The starting design is a 77-residue minibinder that lays its second and third helices against a mostly helical face of the transcription elongation factor GreAB, from Gammaproteobacteria.

Target sequence: MDKLLVLEGILKALALAAQQARNAAQQAHQTATHAENVAENKYDTLGLEAAYLAHGQSLRVVECGLDIEAFQAMKHQPWPADQPIHIGALVCLLGDQNNQRWLFLGPRAGGLKFHVGGREIVLITPSAPLGKALLGCLVNTEITVNINGQHQHHEIIGIY

Starting binder: SERFEELRRRLSELAHRLSRAKAERDYEAMLETITEVFRTLVELVEEAIRSGDEEKIKQAKRALNKYLAMVHLTINN

The predicted pose of the binder on its target:
């Protein structure tokens, strides 16, 4: 797995998410303007419900900007074999079903999924249970994470 | 009312703050400012409705449209 391609894939996925957020914001803005002209709901005569939607979409656009900025600031260097996982690590896990999972431990955008070389990669952050459990671990460490009352077992088989 | 005019003045101040945050590419300041713009707009609408004054209701409606459009333009440029 080429880590430069992974970082490039992250930025491409964020750019797509940002464009989708801008499109949604434009639709919400058009709806808010239209709702003002067609005031059929007495309680919403000033278009507040549509305005709440437009506001939420606007915040998402700005948040995408923060996400992109954070990943653009990241530097990539070879990961020393003895270096524990921290932000910037590309991690390969082996799960209970001998399934491989590829995770990038990043500062933002937890939950974003994308593909590199036919493999799915998921962004996680230290605020998520799995991300918190991975921090400070070395390769070949086994971890257990409790998610929704169930223990998931993972072996760290690669750090990049 | 005095509060209605104070809220309108606050919106003008927030618009300038948003413009500076955009120019500086300060996304955190943009988030904070956009949140305050919307909160202030809701307060303005509520004050207009409470007053029962049709002119203030029209002004609040215009402000809602104006500042939502301003935010929209800011996030798309």
């Amino acid at each position: 797995m080429d880590k430069l391609l992974v970082l490039e894939g992250i930025l491409k996925a964020l750019a797509l998410a940002a464009q989708q957020a801008r499109n949604a914001a434009q639709q919400a803005h058009q709806t808010a303007t239209h709702a003002e002209n067609v005031a059929e709901n007495k309680y919403d005569t000033l278009g507040l419900e549509a305005a709440y939607l437009a506001h939420g979409q606007s915040l998402r656009v700005v948040e995408c900007g923060l996400d992109i900025e954070a990943f653009q600031a990241m530097k990539h260097q070879p990961w020393p074999a003895d270096q524990p996982i921290h932000i910037g690590a590309l991690v390969c896990l082996l799960g209970d079903q001998n399934n491989q999972r590829w995770l990038f431990l990043g500062p933002r955008a937890g939950g974003l999924k994308f593909h590199v070389g036919g493999r799915e990669i998921v962004l996680i952050t230290p605020s998520a249970p799995l991300g918190k459990a991975l921090l400070g671990c070395l390769v070949n460490t086994e971890i257990t994470v409790n998610i929704n009352g169930q223990h998931q077992h993972h072996e760290i088989i690669g750090i990049y | 009312s005095e509060r209605f005019e104070e809220l309108r003045r606050r919106l003008s101040e927030l618009a300038h703050r948003l413009s500076r945050a955009k120019a500086e590419r300060d996304y955190e300041a943009m988030l904070e400012t956009i949140t305050e713009v919307f909160r202030t707009l809701v307060e303005l609408v509520e004050e207009a409705i409470r007053s029962g004054d049709e002119e203030k209701i029209k002004q609040a409606k215009r402000a809602l449209n104006k500042y939502l459009a301003m935010v929209h333009l800011t996030i798309n440029n």

On the binder's helix 2, Y27, L31 and I34 cover the target's stretch from L59 to E69, while F38 meets target A51, Y52 and H55. On helix 3, L64 and L68 share target A51, N65 hydrogen-bonds to target E36, and H72 and I75 reach target Q26, H29, S58 and V61.

All structures and binding effects here are computed, not measured. Each design edits the reference, the best binder so far.

## Design 1: L31Y

According to the structural model, L31Y increases binding. Like leucine, tyrosine rests against the target's L59, V62 and E63, but it adds a hydrogen bond to E63, while binder E28 slips off target L66. A ring with a polar tip plausibly suits this border between greasy and charged surface. This becomes the reference.

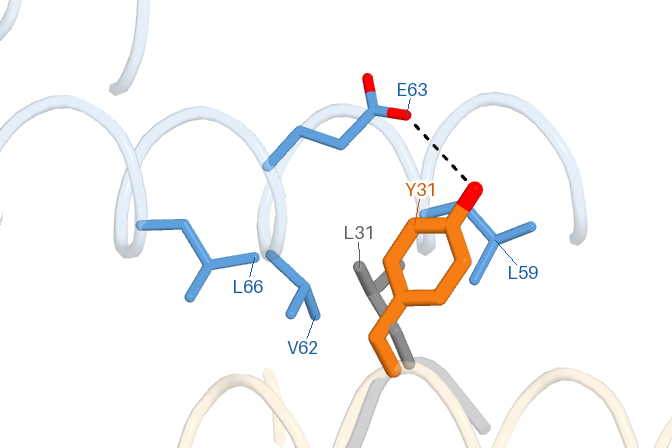
L31Y beside target L59, V62, E63 and L66, with the old side chain gray, the new one orange and target residues blue. Here and below, any dashes link polar atoms that lie close in one sampled model; the description keeps to bonds found in a majority of the models.

## Design 2: I34T+L68V

In silico, affinity falls far below the reference with I34T+L68V. T34 still meets target L59 and V68 still meets target A51, while neighboring contacts shift. Both side chains are smaller, and threonine brings a hydroxyl to a nonpolar spot, so poorer packing is a likely cause. The pair is dropped.

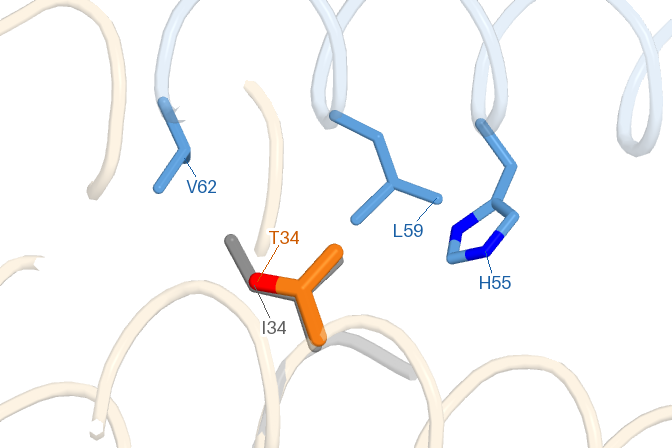
I34T with target H55, L59 and V62.

## Design 3: L64A

For L64A, the prediction is much weaker binding. Leucine sits against target A51, and with alanine the binder can no longer be placed reliably. Since A51 offers only a methyl group, the binder probably has to supply the bulk that closes the gap. L64 stays.

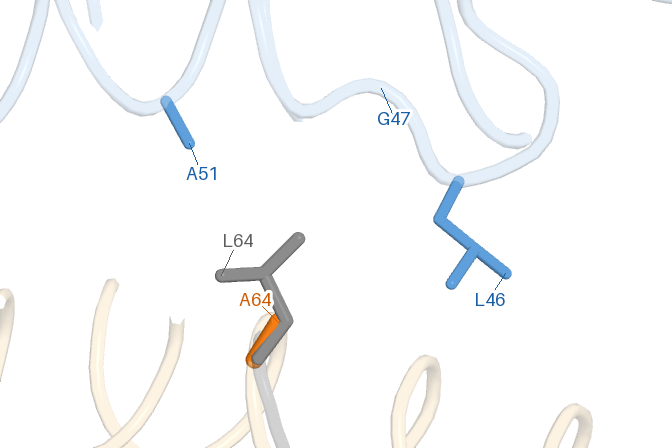
L64A laid onto the earlier design's pose, with target L46, G47 and A51.

## Design 4: E28A

The computed verdict on E28A is that binding holds steady. Glutamate and alanine both just graze target L66, which suggests this side chain contributes little. The reference is unchanged.

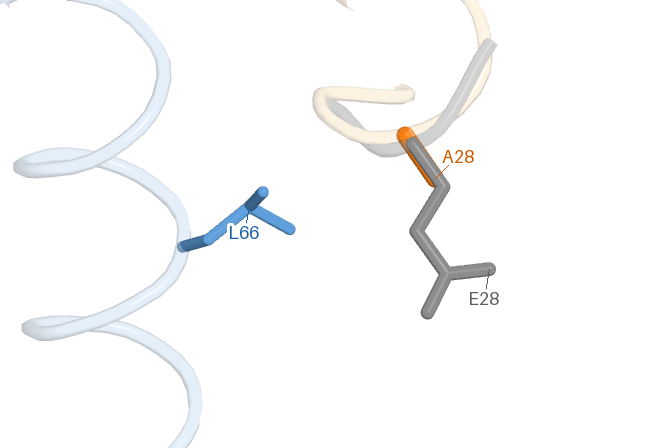
E28A next to target L66.

## Design 5: F38E+N76H

The model has F38E+N76H sharply decreasing binding. F38 lies against the target's A51, Y52 and H55, whereas N76 only brushes target R22, and the variant has no dependable docked position. Trading a well-embedded ring for a charge is the likelier culprit, though the pair cannot prove it. Neither edit is kept.

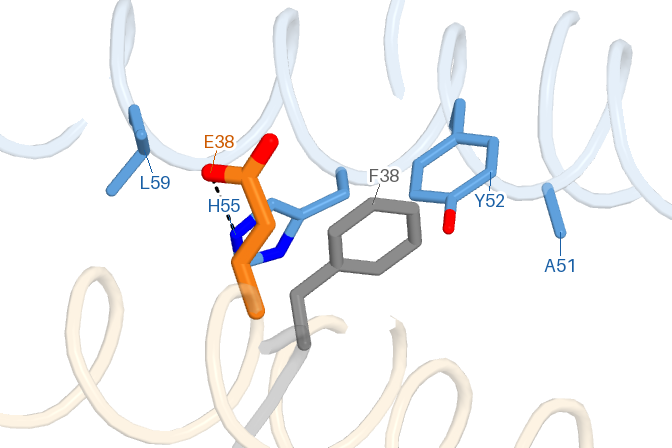
F38E with target A51, Y52, H55 and L59.

## Design 6: R25K+Y27F

Predicted affinity for R25K+Y27F is on par with the reference. Binder loop position 25 stays positive and at the fringe of target E69. F27 loses tyrosine's contact with E69 but still covers target V62, G65 and L66, so the nonpolar ring appears to matter more than the hydroxyl. The reference stands.

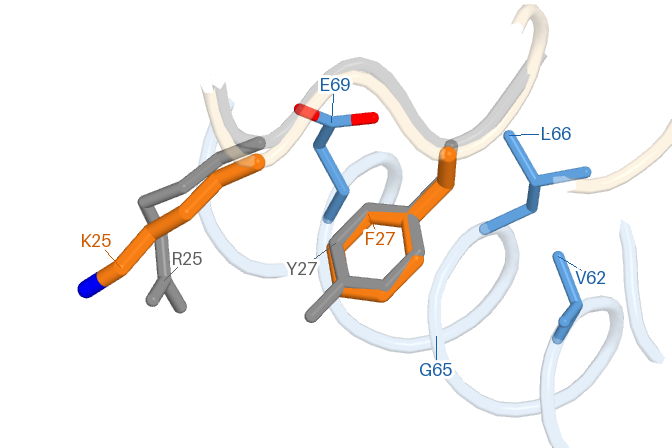
Y27F and R25K near target V62, G65, L66 and E69.

## Design 7: K61L+V71I

With K61L+V71I, modelled binding holds. In this reference K61 touches target L46 and hydrogen-bonds to its backbone, while leucine merely skims target A39. Position 71 stays marginal to target S58. The lysine's bond seems dispensable, but with no gain the edits are left behind.

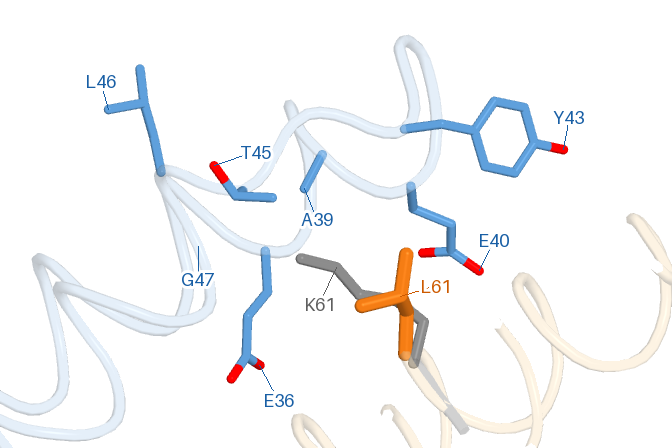
K61L among target E36, A39, E40, Y43, T45, L46 and G47.

## Design 8: F38V

The predicted verdict on F38V is far worse binding. Without the ring against target A51, Y52 and H55, the model finds no convincing placement. Valine is still hydrophobic, so greasiness alone is not enough, and the site probably needs phenylalanine's reach and flat face. F38 stays.

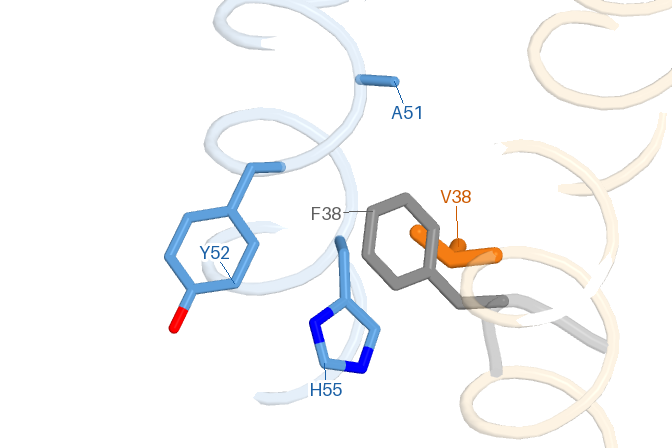
F38V facing target A51, Y52 and H55.

## Design 9: L68V

According to the model, L68V decreases binding. Valine still touches target A51, but binder L64 shifts from A51 to target L48, as though the shorter side chain unsettles the local fit. The predicted loss is smaller than in design 2, suggesting that I34T did additional harm there. L68 is retained.

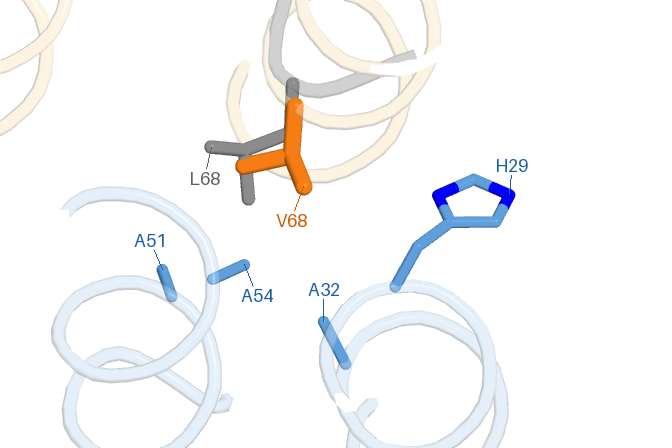
L68V with target H29, A32, A51 and A54.

## Design 10: Y27L+A69G

In silico, Y27L+A69G improves on the reference's affinity. Leucine covers target V62, G65, L66 and E69 just as tyrosine did, and position 69 remains barely in reach of target H29. The contacts do not explain the gain or say which edit supplies it, though position 27 evidently needs no ring. Both edits enter the reference.

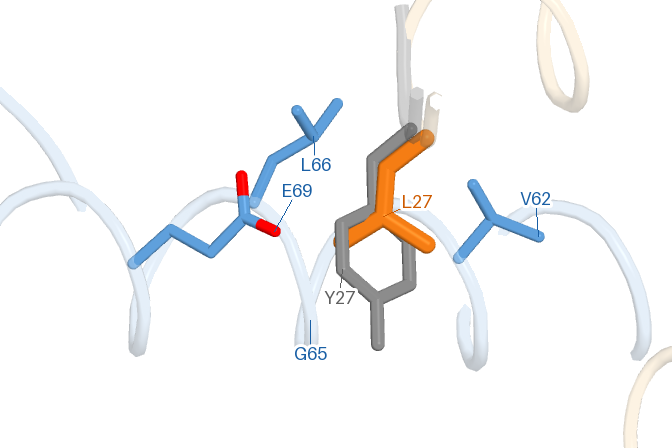
Y27L against target V62, G65, L66 and E69.

## Design 11: I75V+N76M

For I75V+N76M, predicted binding improves. V75 keeps the target's S58 and V61 and adds V62. M76 settles against target R22, which asparagine hardly reached. Methionine's flexible, nonpolar chain can lie along the carbon stem of an arginine, so the helix end may be better seated, though the credit belongs to the pair. This is the new reference.

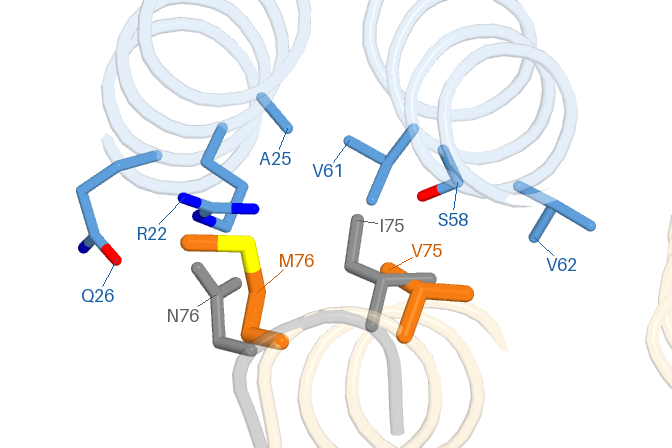
I75V and N76M with target R22, A25, Q26, S58, V61 and V62.

## Design 12: L27I+I34M

The computed verdict on L27I+I34M is much worse binding. I27 loses target E69, and binder E28 loses target L66, while M34 spreads from target L59 onto S58 and V62. Touching more residues need not mean fitting better: methionine may crowd the site, or isoleucine's branch near the backbone may sit awkwardly. Both are discarded.

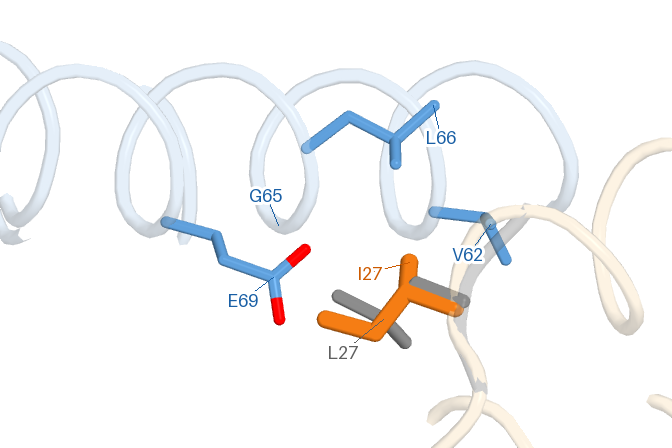
L27I beside target V62, G65, L66 and E69.

## Design 13: K61Y

In the structural model, K61Y leaves binding essentially unaffected. The reference's K61 now hydrogen-bonds to the backbone of K42 in a target loop, and tyrosine exchanges that for a glancing contact with target D44. Again the lysine's bond appears to count for little. The reference stays.

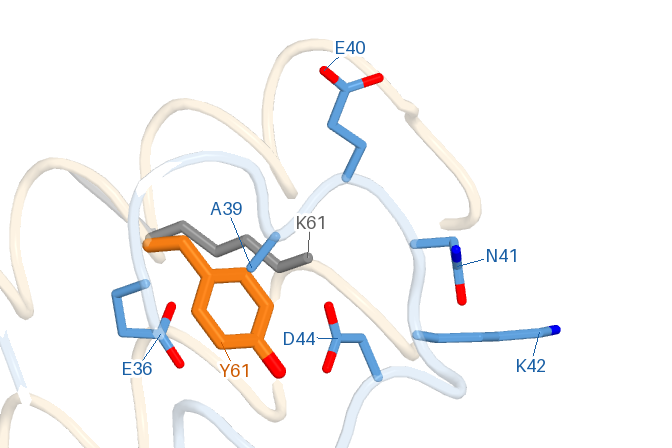
K61Y near target E36, A39, E40, N41, K42 and D44.

## Design 14: L27V+L64Y

Computed affinity declines steeply with L27V+L64Y. The reference leucines cover the target's V62 patch and A51 respectively, but the variant cannot be docked with any certainty. Valine may be too short at 27, or tyrosine too long or polar at 64. The effects cannot be separated, and neither edit survives.

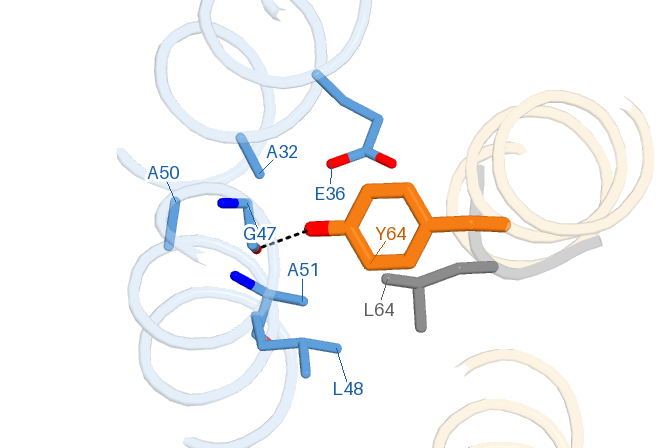
L64Y with target A32, E36, G47, L48, A50 and A51.

## Design 15: K61Q

With K61Q, binding is predicted to hold. Glutamine gives up the bond to the target's K42 backbone and finds no lasting partner, further evidence that position 61 carries little of the interface. The reference is unchanged.

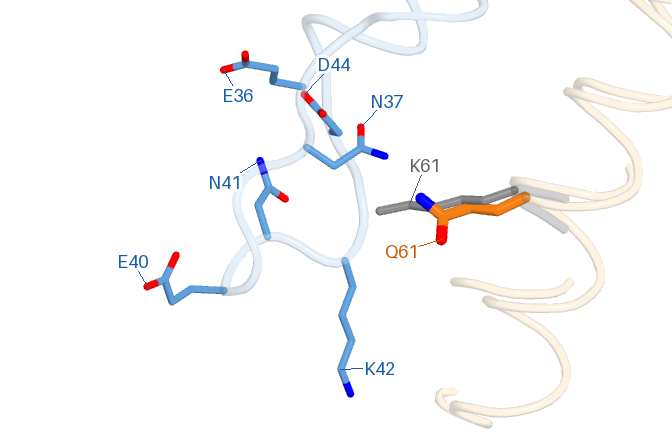
K61Q near target E36, N37, E40, N41, K42 and D44.

## Design 16: I49K+L64F

The modelled verdict on I49K+L64F is steady binding. Position 49 makes no consistent target contact either way, and F64 takes over leucine's place against target A51. A ring therefore seems to fit here, so design 14's trouble may lie with tyrosine's hydroxyl or with L27V. Neither edit is adopted.

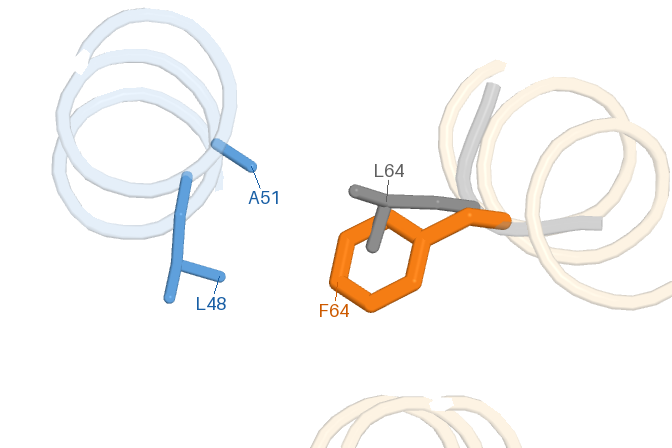
L64F against target L48 and A51.

## Design 17: F38L+H72F

According to the model, F38L+H72F decreases binding. L38 keeps target Y52 and H55 but loses A51. F72 adds target A25 to Q26 and H29, yet cannot make histidine's hydrogen bond to Q26. New contacts elsewhere, with target L48 and H55, apparently do not compensate. Either loss could be responsible, and both edits are dropped.

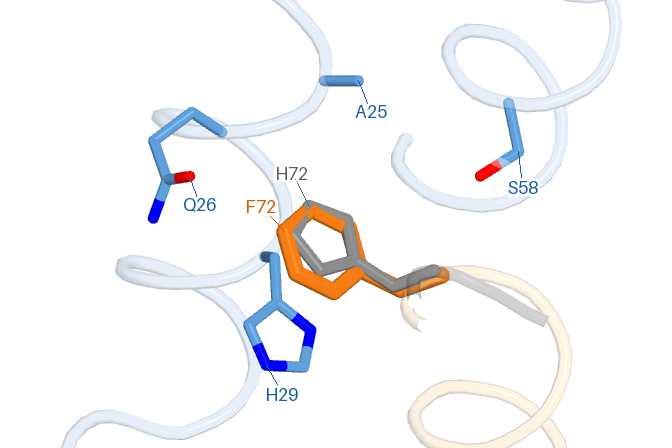
H72F with target A25, Q26, H29 and S58.

## Design 18: I57N

In silico, the I57N variant's affinity roughly matches the reference. Isoleucine has no persistent target contact and asparagine only grazes target L46, so this position probably lies too far out to matter. The reference stands.

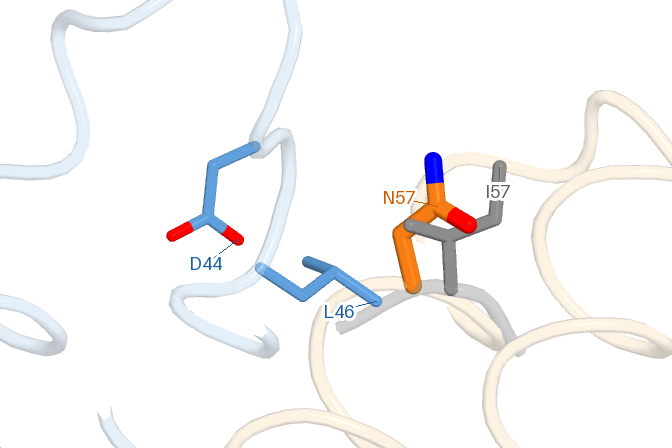
I57N near target D44 and L46.

## Design 19: L27Y+Y31L

For L27Y+Y31L, which restores both starting residues, predicted binding worsens. Y27 covers the same target residues as leucine. L31 adds target E63 and L66 to L59 and V62, and binder K61 bonds to the target's T45 backbone. The contacts do not account for the decline, especially as the reference's Y31 no longer bonds to E63. The result does agree with designs 1 and 10, and L27 and Y31 stay.

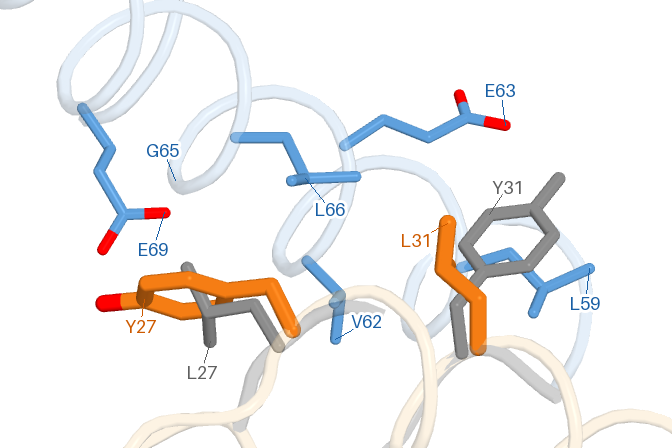
L27Y and Y31L with target L59, V62, E63, G65, L66 and E69.

## What the target wants

The best binder is design 11, which carries Y27L+L31Y+A69G+I75V+N76M. It is predicted to bind far better than the start, with a confidently modelled interface.

Its sequence: SERFEELRRRLSELAHRLSRAKAERDLEAMYETITEVFRTLVELVEEAIRSGDEEKIKQAKRALNKYLGMVHLTVMN

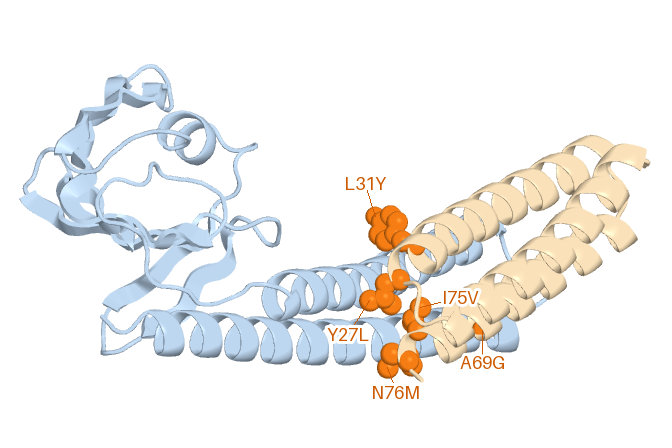
The whole final complex, with the target pale blue, the binder pale orange and side chains that differ from the start as orange spheres.

The predictions favor substantial nonpolar side chains around target A51: phenylalanine at binder position 38, where it also meets Y52 and H55, leucine or phenylalanine at 64, and leucine at 68. Shrinking these to V38, A64 or V68 costs predicted binding even as a single edit.

Along the target's L59 to E69, they favor leucine at binder position 27, tyrosine at 31 and isoleucine at 34. Toward the end of helix 3, they favor H72 bonded to target Q26, with V75 against target V61 and V62 and M76 along target R22. The evidence for all of these except Y31 comes from paired edits, as does the case for avoiding isoleucine or valine at 27, threonine or methionine at 34, glutamate at 38 and tyrosine at 64.

Binder positions 25, 28, 49, 57, 61 and 71 tolerate the changes tried without predicted gain. What the predictions reward is a close, mostly hydrophobic fit against the target's helices, more than extra contacts or hydrogen bonds to its loop.